Designing an antibody Fv against a DUF1259 protein

The target is a DUF1259 domain-containing protein from Bacillaceae, possibly just one domain of it. The binding site spans a strand, nearby loops and one face of a helix, mixing hydrophobic and charged side chains.

Target sequence: MPRDIEVAVQGRPFKSETDMEIHFEAFHEDGTALNHAEIVLLPDEIPAFTLALGKNDIPISALHNHWLSAEPPIKYLHVQTVEKPESFAKRLAEALKVLRT

Starting design: VH: EVQLLESGPGLVKPSQTLSLTCTVSGGLDLSDVFIGSWIRQHPGKGLEWIGYIITLVPTKYNPSLKSRVAMSVDTSKNQFSLTLSSVTAADTAVYYCARISFDMLASDIWGQGTLVTVSS VL: DIQMTQSPSSLSASVGDRVTIACRASQSVGNQLNWYQQKPGKAPKLLIYAASKLHSGVPSRFSGSGSGTDFTLTISSVRPEDFATYFCQQNYKGLYTFGQGTKVDIK

Backbone model:
Amino acid sequence: MPRDIEVAVQGRPFKSETDMEIHFEAFHEDGTALNHAEIVLLPDEIPAFTLALGKNDIPISALHNHWLSAEPPIKYLHVQTVEKPESFAKRLAEALKVLRT
Amino acid sequence: EVQLLESGPGLVKPSQTLSLTCTVSGGLDLSDVFIGSWIRQHPGKGLEWIGYIITLVPTKYNPSLKSRVAMSVDTSKNQFSLTLSSVTAADTAVYYCARISFDMLASDIWGQGTLVTVSS
Amino acid sequence: DIQMTQSPSSLSASVGDRVTIACRASQSVGNQLNWYQQKPGKAPKLLIYAASKLHSGVPSRFSGSGSGTDFTLTISSVRPEDFATYFCQQNYKGLYTFGQGTKVDIK
Repeated sequence: MPRDIEVAVQGRPFKSETDMEIHFEAFHEDGTALNHAEIVLLPDEIPAFTLALGKNDIPISALHNHWLSAEPPIKYLHVQTVEKPESFAKRLAEALKVLRT
Repeated sequence: EVQLLESGPGLVKPSQTLSLTCTVSGGLDLSDVFIGSWIRQHPGKGLEWIGYIITLVPTKYNPSLKSRVAMSVDTSKNQFSLTLSSVTAADTAVYYCARISFDMLASDIWGQGTLVTVSS
Repeated sequence: DIQMTQSPSSLSASVGDRVTIACRASQSVGNQLNWYQQKPGKAPKLLIYAASKLHSGVPSRFSGSGSGTDFTLTISSVRPEDFATYFCQQNYKGLYTFGQGTKVDIK
């Protein structure tokens, strides 16, 4: 579900940190892992997406900028869970449906 | 048994777009979550990761290819696809699709590979 | 990105030899390290995941060890079917990058 957000920083096209990141690490013997995702959001996407995360029982771990000068002023939202990676992926997928593609 | 099969033209002219499709059969449903990847291997060289797609999240691409590469999923055909635009002879390689298992975070199922030659 | 460096780039061995291949990560990857075997003209096959766990159907002469930045694949007694190229791959962060490969040839 790719997103094509055109971002400029100081008037220059910016591509280096505009993709979603998802990580699975610290696997336990029961198959659970520490799961983490970083989702790039436009400011007007934040209310609907945070509601969708709540409906899917995904706690938000951080929401911040990387750059004050980005246009549009994109935000970076982090989620983090301990569960099986596939379970995390399924629940995150449901929440992501509210974002524009 | 889950199987992956690459398909697409074996010969592509310079400046054209290379298009490959991975057809998934044997019980893996791409409308569920999955991790698919594309890997290529230049003649006599090692494995170069092109990117991966998780059906629920945006794709991640090799930065050296990102400006030319796109990946997509067609759940109705149970296929995922790769396009690489503006090809040159440097893109000649065997292209593999693979599934990355959530349990192992490893490519445990590979297609047989398809040679793509970029030549006039 | 995490760079994966294998050593040696190639080696020659006789049937029955113990073969050891090293893989070094540019930063710690914990135990998130896989090994693959590739024979000419064939797709790679998964041998080992999580640094040391054998994939289903892999012979017990293969073993993996290490954690953090330094990892080893060992073939305790090389057989004719083991002459191939071996790749490590990290799956901890970023691109799931491969090492450059180690070719194991018959002596």

HC and LC mark the binder's heavy and light chains, numbered sequentially along each chain rather than by an antibody scheme. All structures and outcomes here are model predictions, and experiments might show something different.

1. What happens when HC I54L/L105V and LC Y92R come together? HC I54, in CDR-H2, rests on target I22; HC L105, in CDR-H3, on target F24 and F27; and LC Y92, in CDR-L3, on target E25. Prediction: The candidate ranks about level with the start, which is retained. HC L54 shifts to target A89, and HC V105 keeps both phenylalanine contacts. LC R92 forms a salt bridge with target E25 and a backbone hydrogen bond to H23. These new polar contacts bring no net gain in this combination.

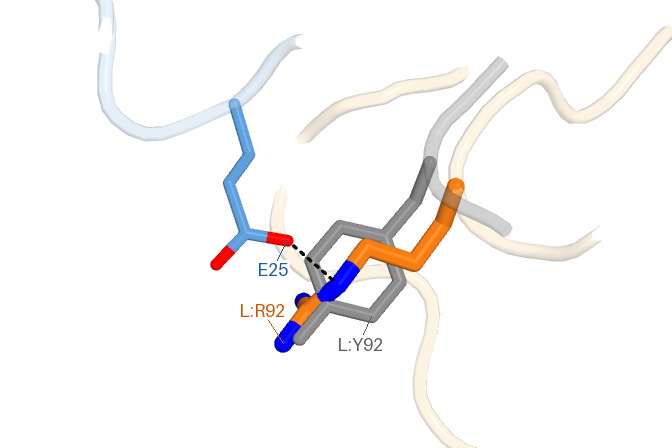
LC Y92R beside target E25, with the old side chain in gray, the new one in orange and target residues in blue. Each close-up shows one of several predicted models, with close polar atoms joined by dashes; the text follows the consensus of the predictions, so the two can differ.

2. HC L56, in CDR-H2, has no lasting contact with the target. What does removing its side chain with L56G do? Prediction: The candidate ranks higher and becomes the best design so far. HC G56 grazes target A93 and L96, and neighboring HC V57 now packs against A93. Glycine's small size and flexibility probably let the loop settle against the helix.

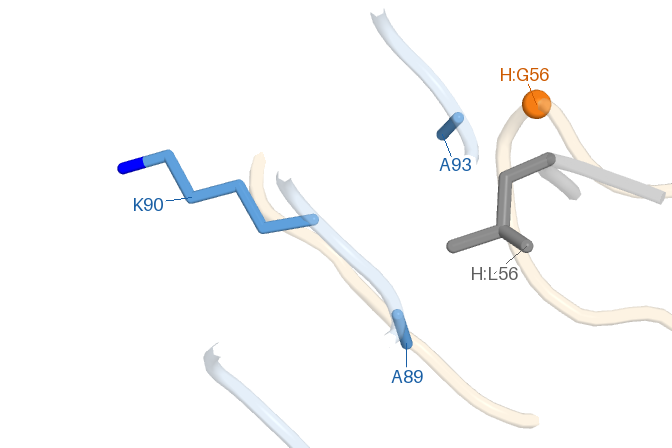
HC L56G with target A89, K90 and A93.

3. HC I54 still lies against target I22. How does an aromatic ring, I54F, fare here? Prediction: The effect is negative, so isoleucine stays. HC F54 reaches target F24 and A89 as well as I22, but wider contact need not mean better fit. The rigid ring may be too bulky for this space.

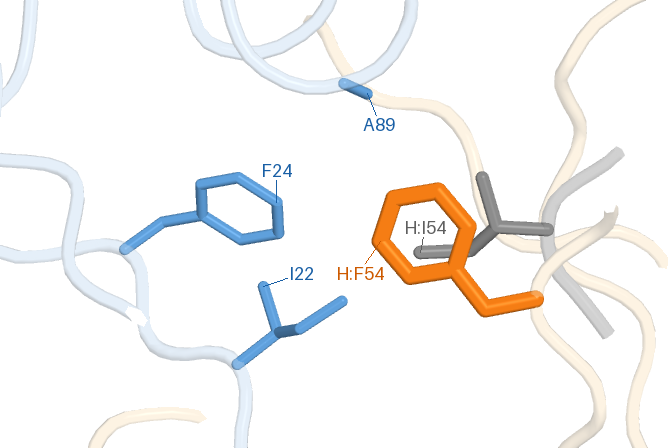
HC I54F with target I22, F24 and A89.

4. In CDR-H3, HC F102 covers target P85, E86 and A89 on the helix. What follows from the smaller hydrophobic side chain of F102V? Prediction: This candidate ranks far lower and is dropped. The model no longer places the binder with confidence, so new contacts cannot be described. The ring likely serves as an anchor that valine is too short to replace.

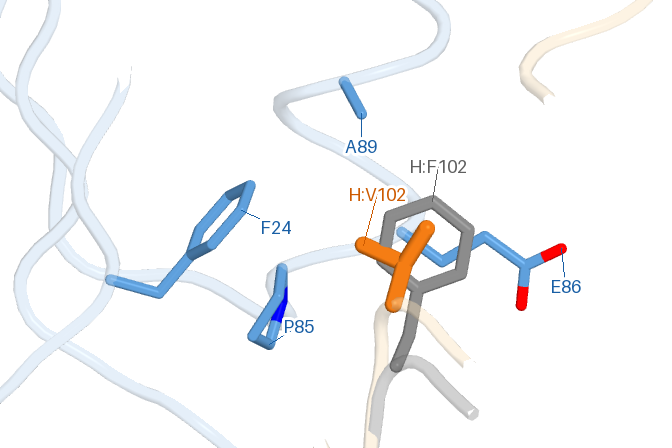
HC F102V with target F24, P85, E86 and A89.

5. HC P58, in CDR-H2, sits against target M20. How does the design respond to P58A? Prediction: The effect is strongly positive, and the change is kept. HC A58 only brushes target M1, M20 and I22, but HC V57 gains a hydrogen bond between its backbone and that of target M1. Removing proline's constraint may let the loop adopt the shape this bond requires.

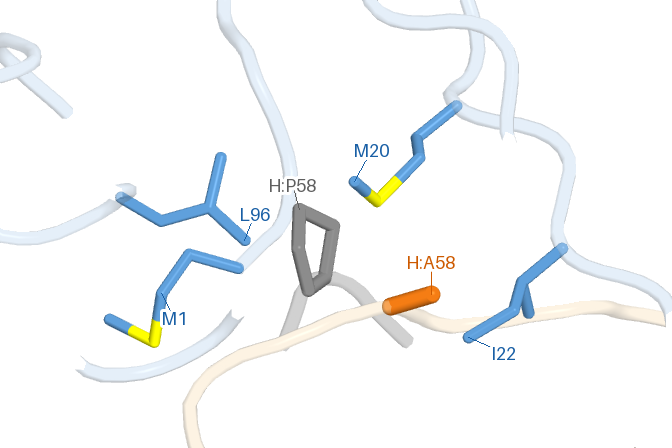
HC P58A with target M1, M20, I22 and L96.

6. LC Y96, in CDR-L3, makes no steady contact with the target. Does a positive charge there, Y96R, make a difference? Prediction: The effect is neutral, and tyrosine remains. LC R96 also finds no regular partner, so the position appears to lie outside the interface.

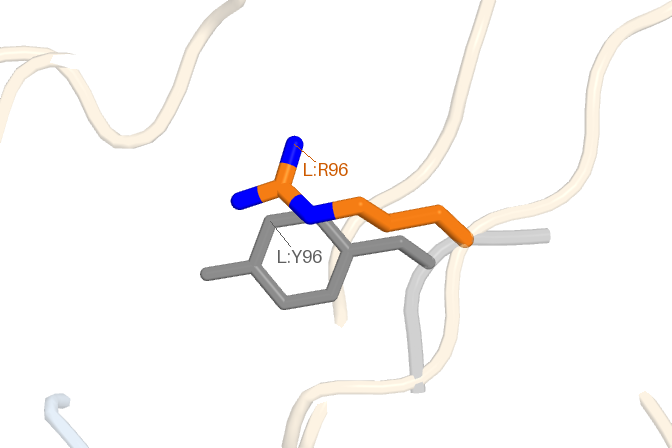
LC Y96R, with no target residue near enough to draw.

7. HC G56 now lightly touches target M1, A93 and L96. What comes of giving it a small polar side chain with G56T? Prediction: The candidate ranks lower, and glycine is retained. HC T56 makes a backbone hydrogen bond to target R100, while HC T59 comes to rest on target P2. The branched side chain probably pushes the loop into a less favorable arrangement despite these contacts.

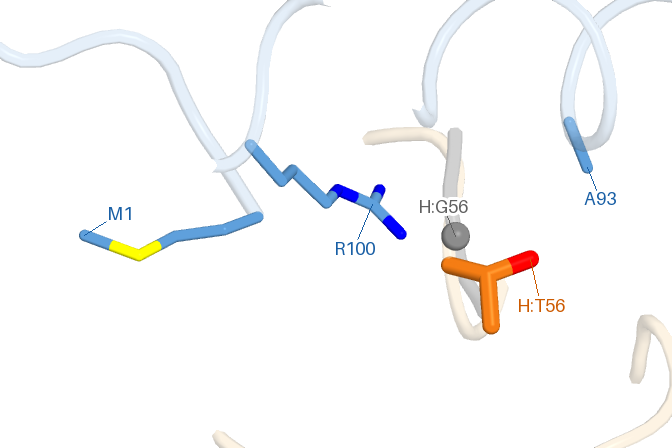
HC G56T with target M1, A93 and R100.

8. What is the joint effect of HC D29S/D103E and LC N91H? HC D103, in CDR-H3, skims target F27, while HC D29 in CDR-H1 and LC N91 in CDR-L3 have no steady target partners. Prediction: The effect is positive, and all three changes carry forward. HC S29 and LC H91 remain without steady contacts, and HC E103 lies near target E86, a normally unfavorable pairing of like charges. The contacts do not explain the gain, and no single change can take the credit.

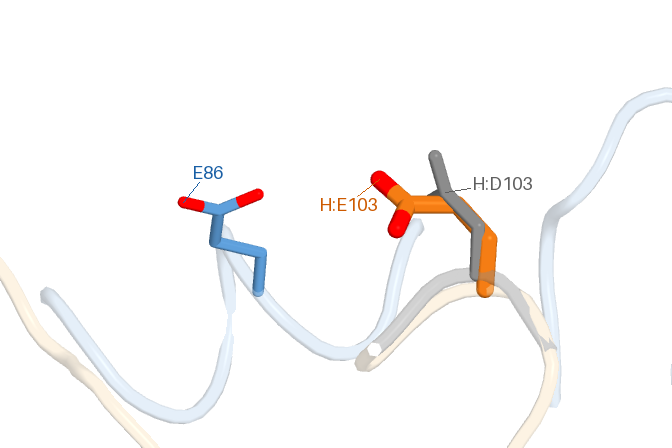
HC D103E beside target E86.

9. HC L105 packs against target F24 and F27. How does an acidic side chain, L105E, do in its place? Prediction: The effect is strongly negative, so leucine stays. HC E105 keeps the contact with target F27 but loses F24, and HC E103 is no longer close to target E86. A carboxylate against this aromatic patch likely gives up water without gaining a compensating partner.

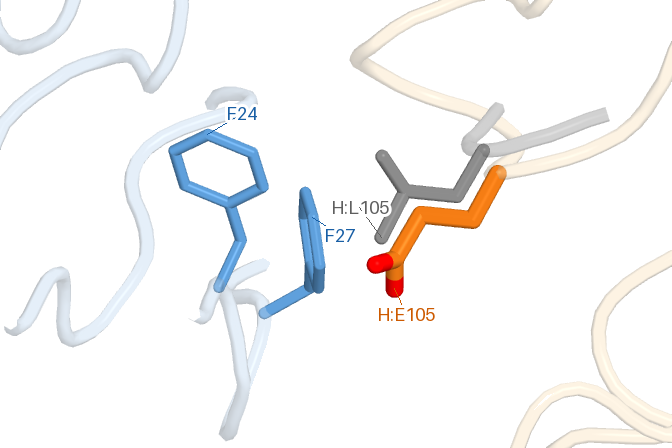
HC L105E with target F24 and F27.

10. HC S29D/G56L/E103D restores three starting residues. At this point HC S29 has no steady contact, G56 grazes target M1, A93 and L96, and E103 is near target E86. Where does this candidate land? Prediction: It ranks about the same, and the best design so far stands. HC D29 stays out of contact, L56 packs on target A93, and D103 skims target F27. HC D32 also gains a salt bridge with target K90. These shifts may offset one another, or glycine may matter less once HC A58 is present.

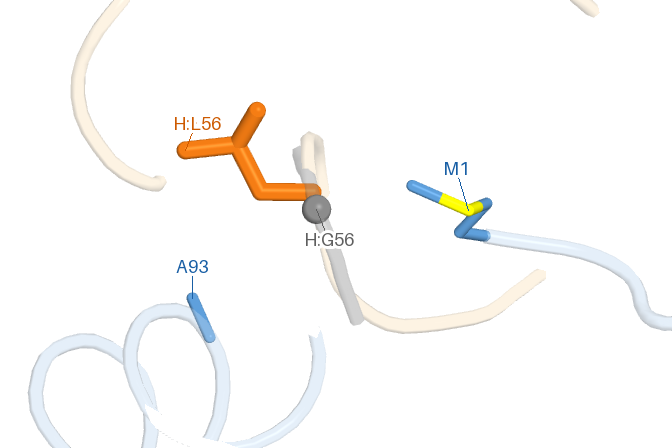
HC G56L with target M1 and A93.

11. LC Q32, in CDR-L1, now makes only light contact with target F24 and E25. What does Q32Y bring? Prediction: The ranking holds roughly steady, and the change is not adopted. LC Y32 lies against target E25 and hydrogen-bonds to the backbone of A26. Contacts at this edge of the site seem to count for little.

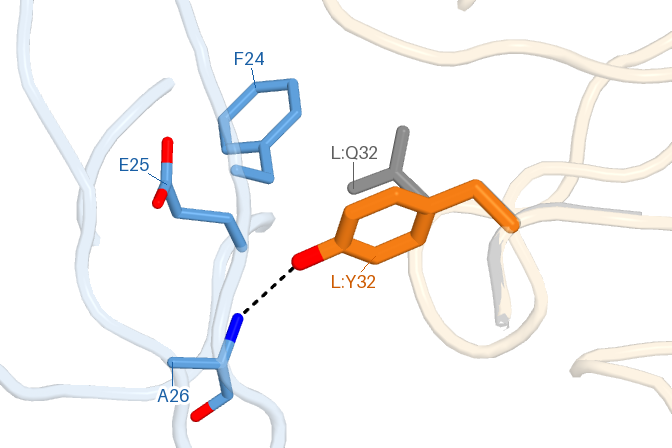
LC Q32Y with target F24, E25 and A26.

12. LC Q32F tries a ring without the hydroxyl, again replacing the glutamine that brushes target F24 and E25. How does it compare? Prediction: The effect is neutral, so glutamine remains. LC F32 packs against target E25 without tyrosine's hydrogen bond. Their similar outcomes suggest that the bond adds little.

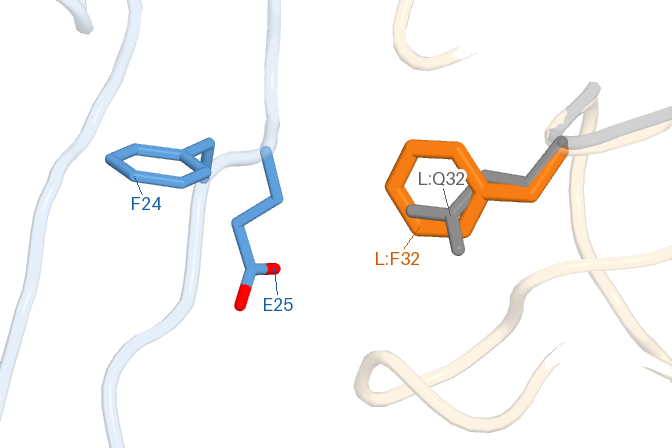
LC Q32F with target F24 and E25.

13. HC T55, in CDR-H2, just reaches target A93. What does the more hydrophobic T55I do? Prediction: The candidate ranks about level and is set aside. HC I55 has the same faint contact, probably too little for its added hydrophobicity to matter.

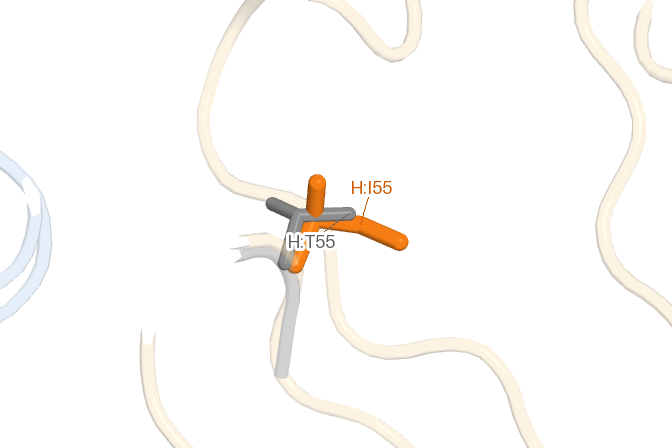
HC T55I, with no target residue near enough to draw.

14. How do HC V33I/I54M and LC G94N fare together? HC V33, in CDR-H1, rests on target A89 and K90, and HC I54 now rests on target F24. LC G94, in CDR-L3, grazes target H23. Prediction: The net effect is neutral, and none is kept. HC I33 adds target E86, HC M54 spans target I22 and F24, and HC V57 also reaches I22. LC N94 hydrogen-bonds to target H23 and the backbone of I22. The larger side chains seem to be accommodated, but their extra contacts yield no overall advantage.

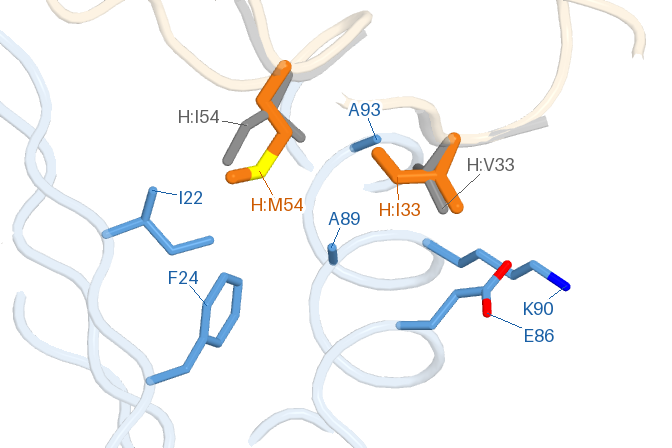
HC V33I/I54M with target I22, F24, E86, A89, K90 and A93.

15. What results from HC G56L/V57T/L105F? HC G56 skims target M1, A93 and L96. HC V57 bonds to the target M1 backbone and packs against M20, A93 and L96, while HC L105 covers target F24 and F27. Prediction: The candidate ranks lower and is dropped. HC L56 meets target A93, T57 keeps the backbone bond but loses M20, and F105 adds P85. HC A58 packs on target I22, and LC Q32 on F27. However, HC F102 loses target F24, and the salt bridges from HC K60 to target E21 and HC K66 to target D19 disappear. The binder may have shifted, though no one change can be blamed.

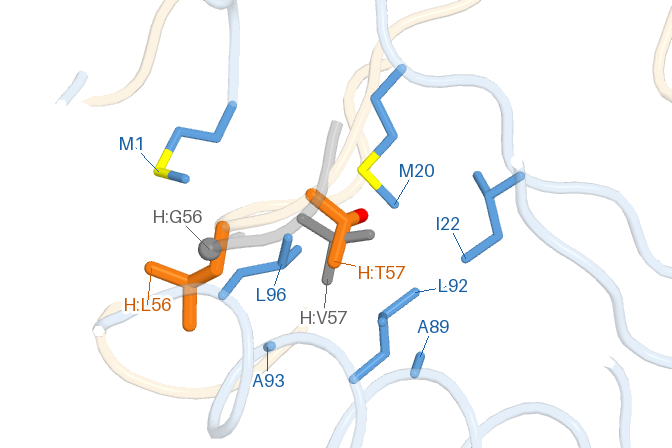
HC G56L/V57T with target M1, M20, I22, A89, L92, A93 and L96.

16. What about HC V33E/G56A/V57Y? HC V33 lies on target A89 and K90, and G56 brushes M1, A93 and L96. HC V57 holds the target M1 backbone and packs on M20, A93 and L96. Prediction: The effect is strongly negative, and all three are discarded. HC E33 keeps valine's contacts without forming a salt bridge to target K90. HC Y57 retains the packing, but the M1 backbone bond passes to HC A56. HC Y52 bonds to the backbone of target I22, and HC I54 and A58 pack against that residue, while HC K66 loses its salt bridge to target D19. A poorly paired charge or a crowded loop could be responsible.

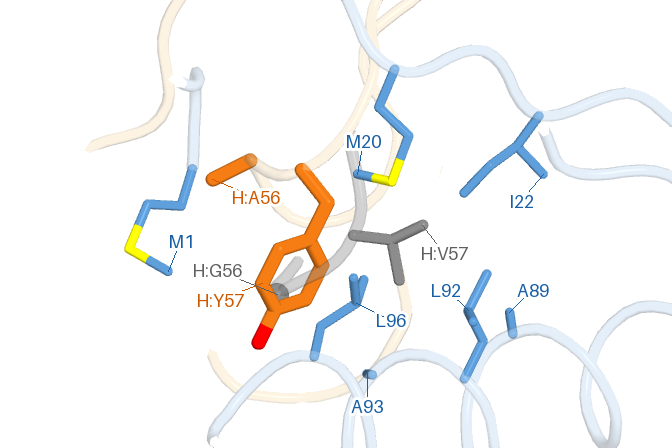
HC G56A/V57Y with target M1, M20, I22, A89, L92, A93 and L96.

The best design overall is candidate 8, carrying HC D29S/L56G/P58A/D103E and LC N91H. It ranks far higher than the start, and its interface is predicted with confidence.

Final design: VH: EVQLLESGPGLVKPSQTLSLTCTVSGGLSLSDVFIGSWIRQHPGKGLEWIGYIITGVATKYNPSLKSRVAMSVDTSKNQFSLTLSSVTAADTAVYYCARISFEMLASDIWGQGTLVTVSS VL: DIQMTQSPSSLSASVGDRVTIACRASQSVGNQLNWYQQKPGKAPKLLIYAASKLHSGVPSRFSGSGSGTDFTLTISSVRPEDFATYFCQQHYKGLYTFGQGTKVDIK

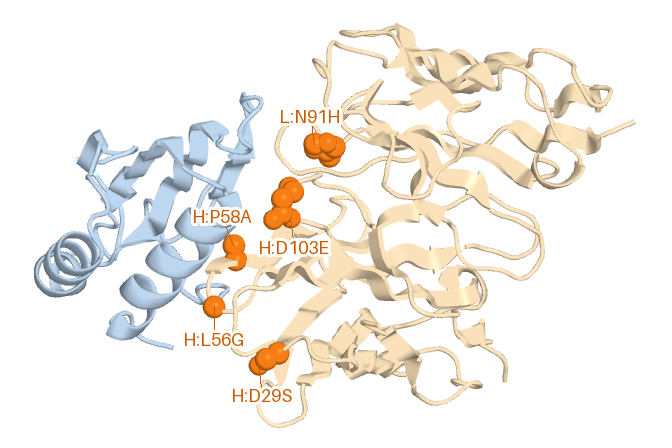
The final complex, with the target in pale blue, the binder in pale orange and side chains that differ from the start as orange spheres.

For this target, the predictions favor a mainly hydrophobic interface carried by the heavy chain. HC 102 wants a large ring over target F24, P85, E86 and A89, and HC 105 a nonpolar side chain against target F24 and F27. Aliphatic residues suit HC 33, on target A89 and K90, and HC 54, near target I22 and F24. In CDR-H2, glycine at 56 and alanine at 58 appear to help V57 pack against target M20, A93 and L96 and bond to the M1 backbone. HC K60 and K66 supply salt bridges to target E21 and D19.

The predictions argue against shrinking HC F102 to valine, or placing glutamate at HC 105, phenylalanine at HC 54, threonine at HC 56 or proline at HC 58. Extra contacts alone, including those from the light chain, are no assurance of a better design.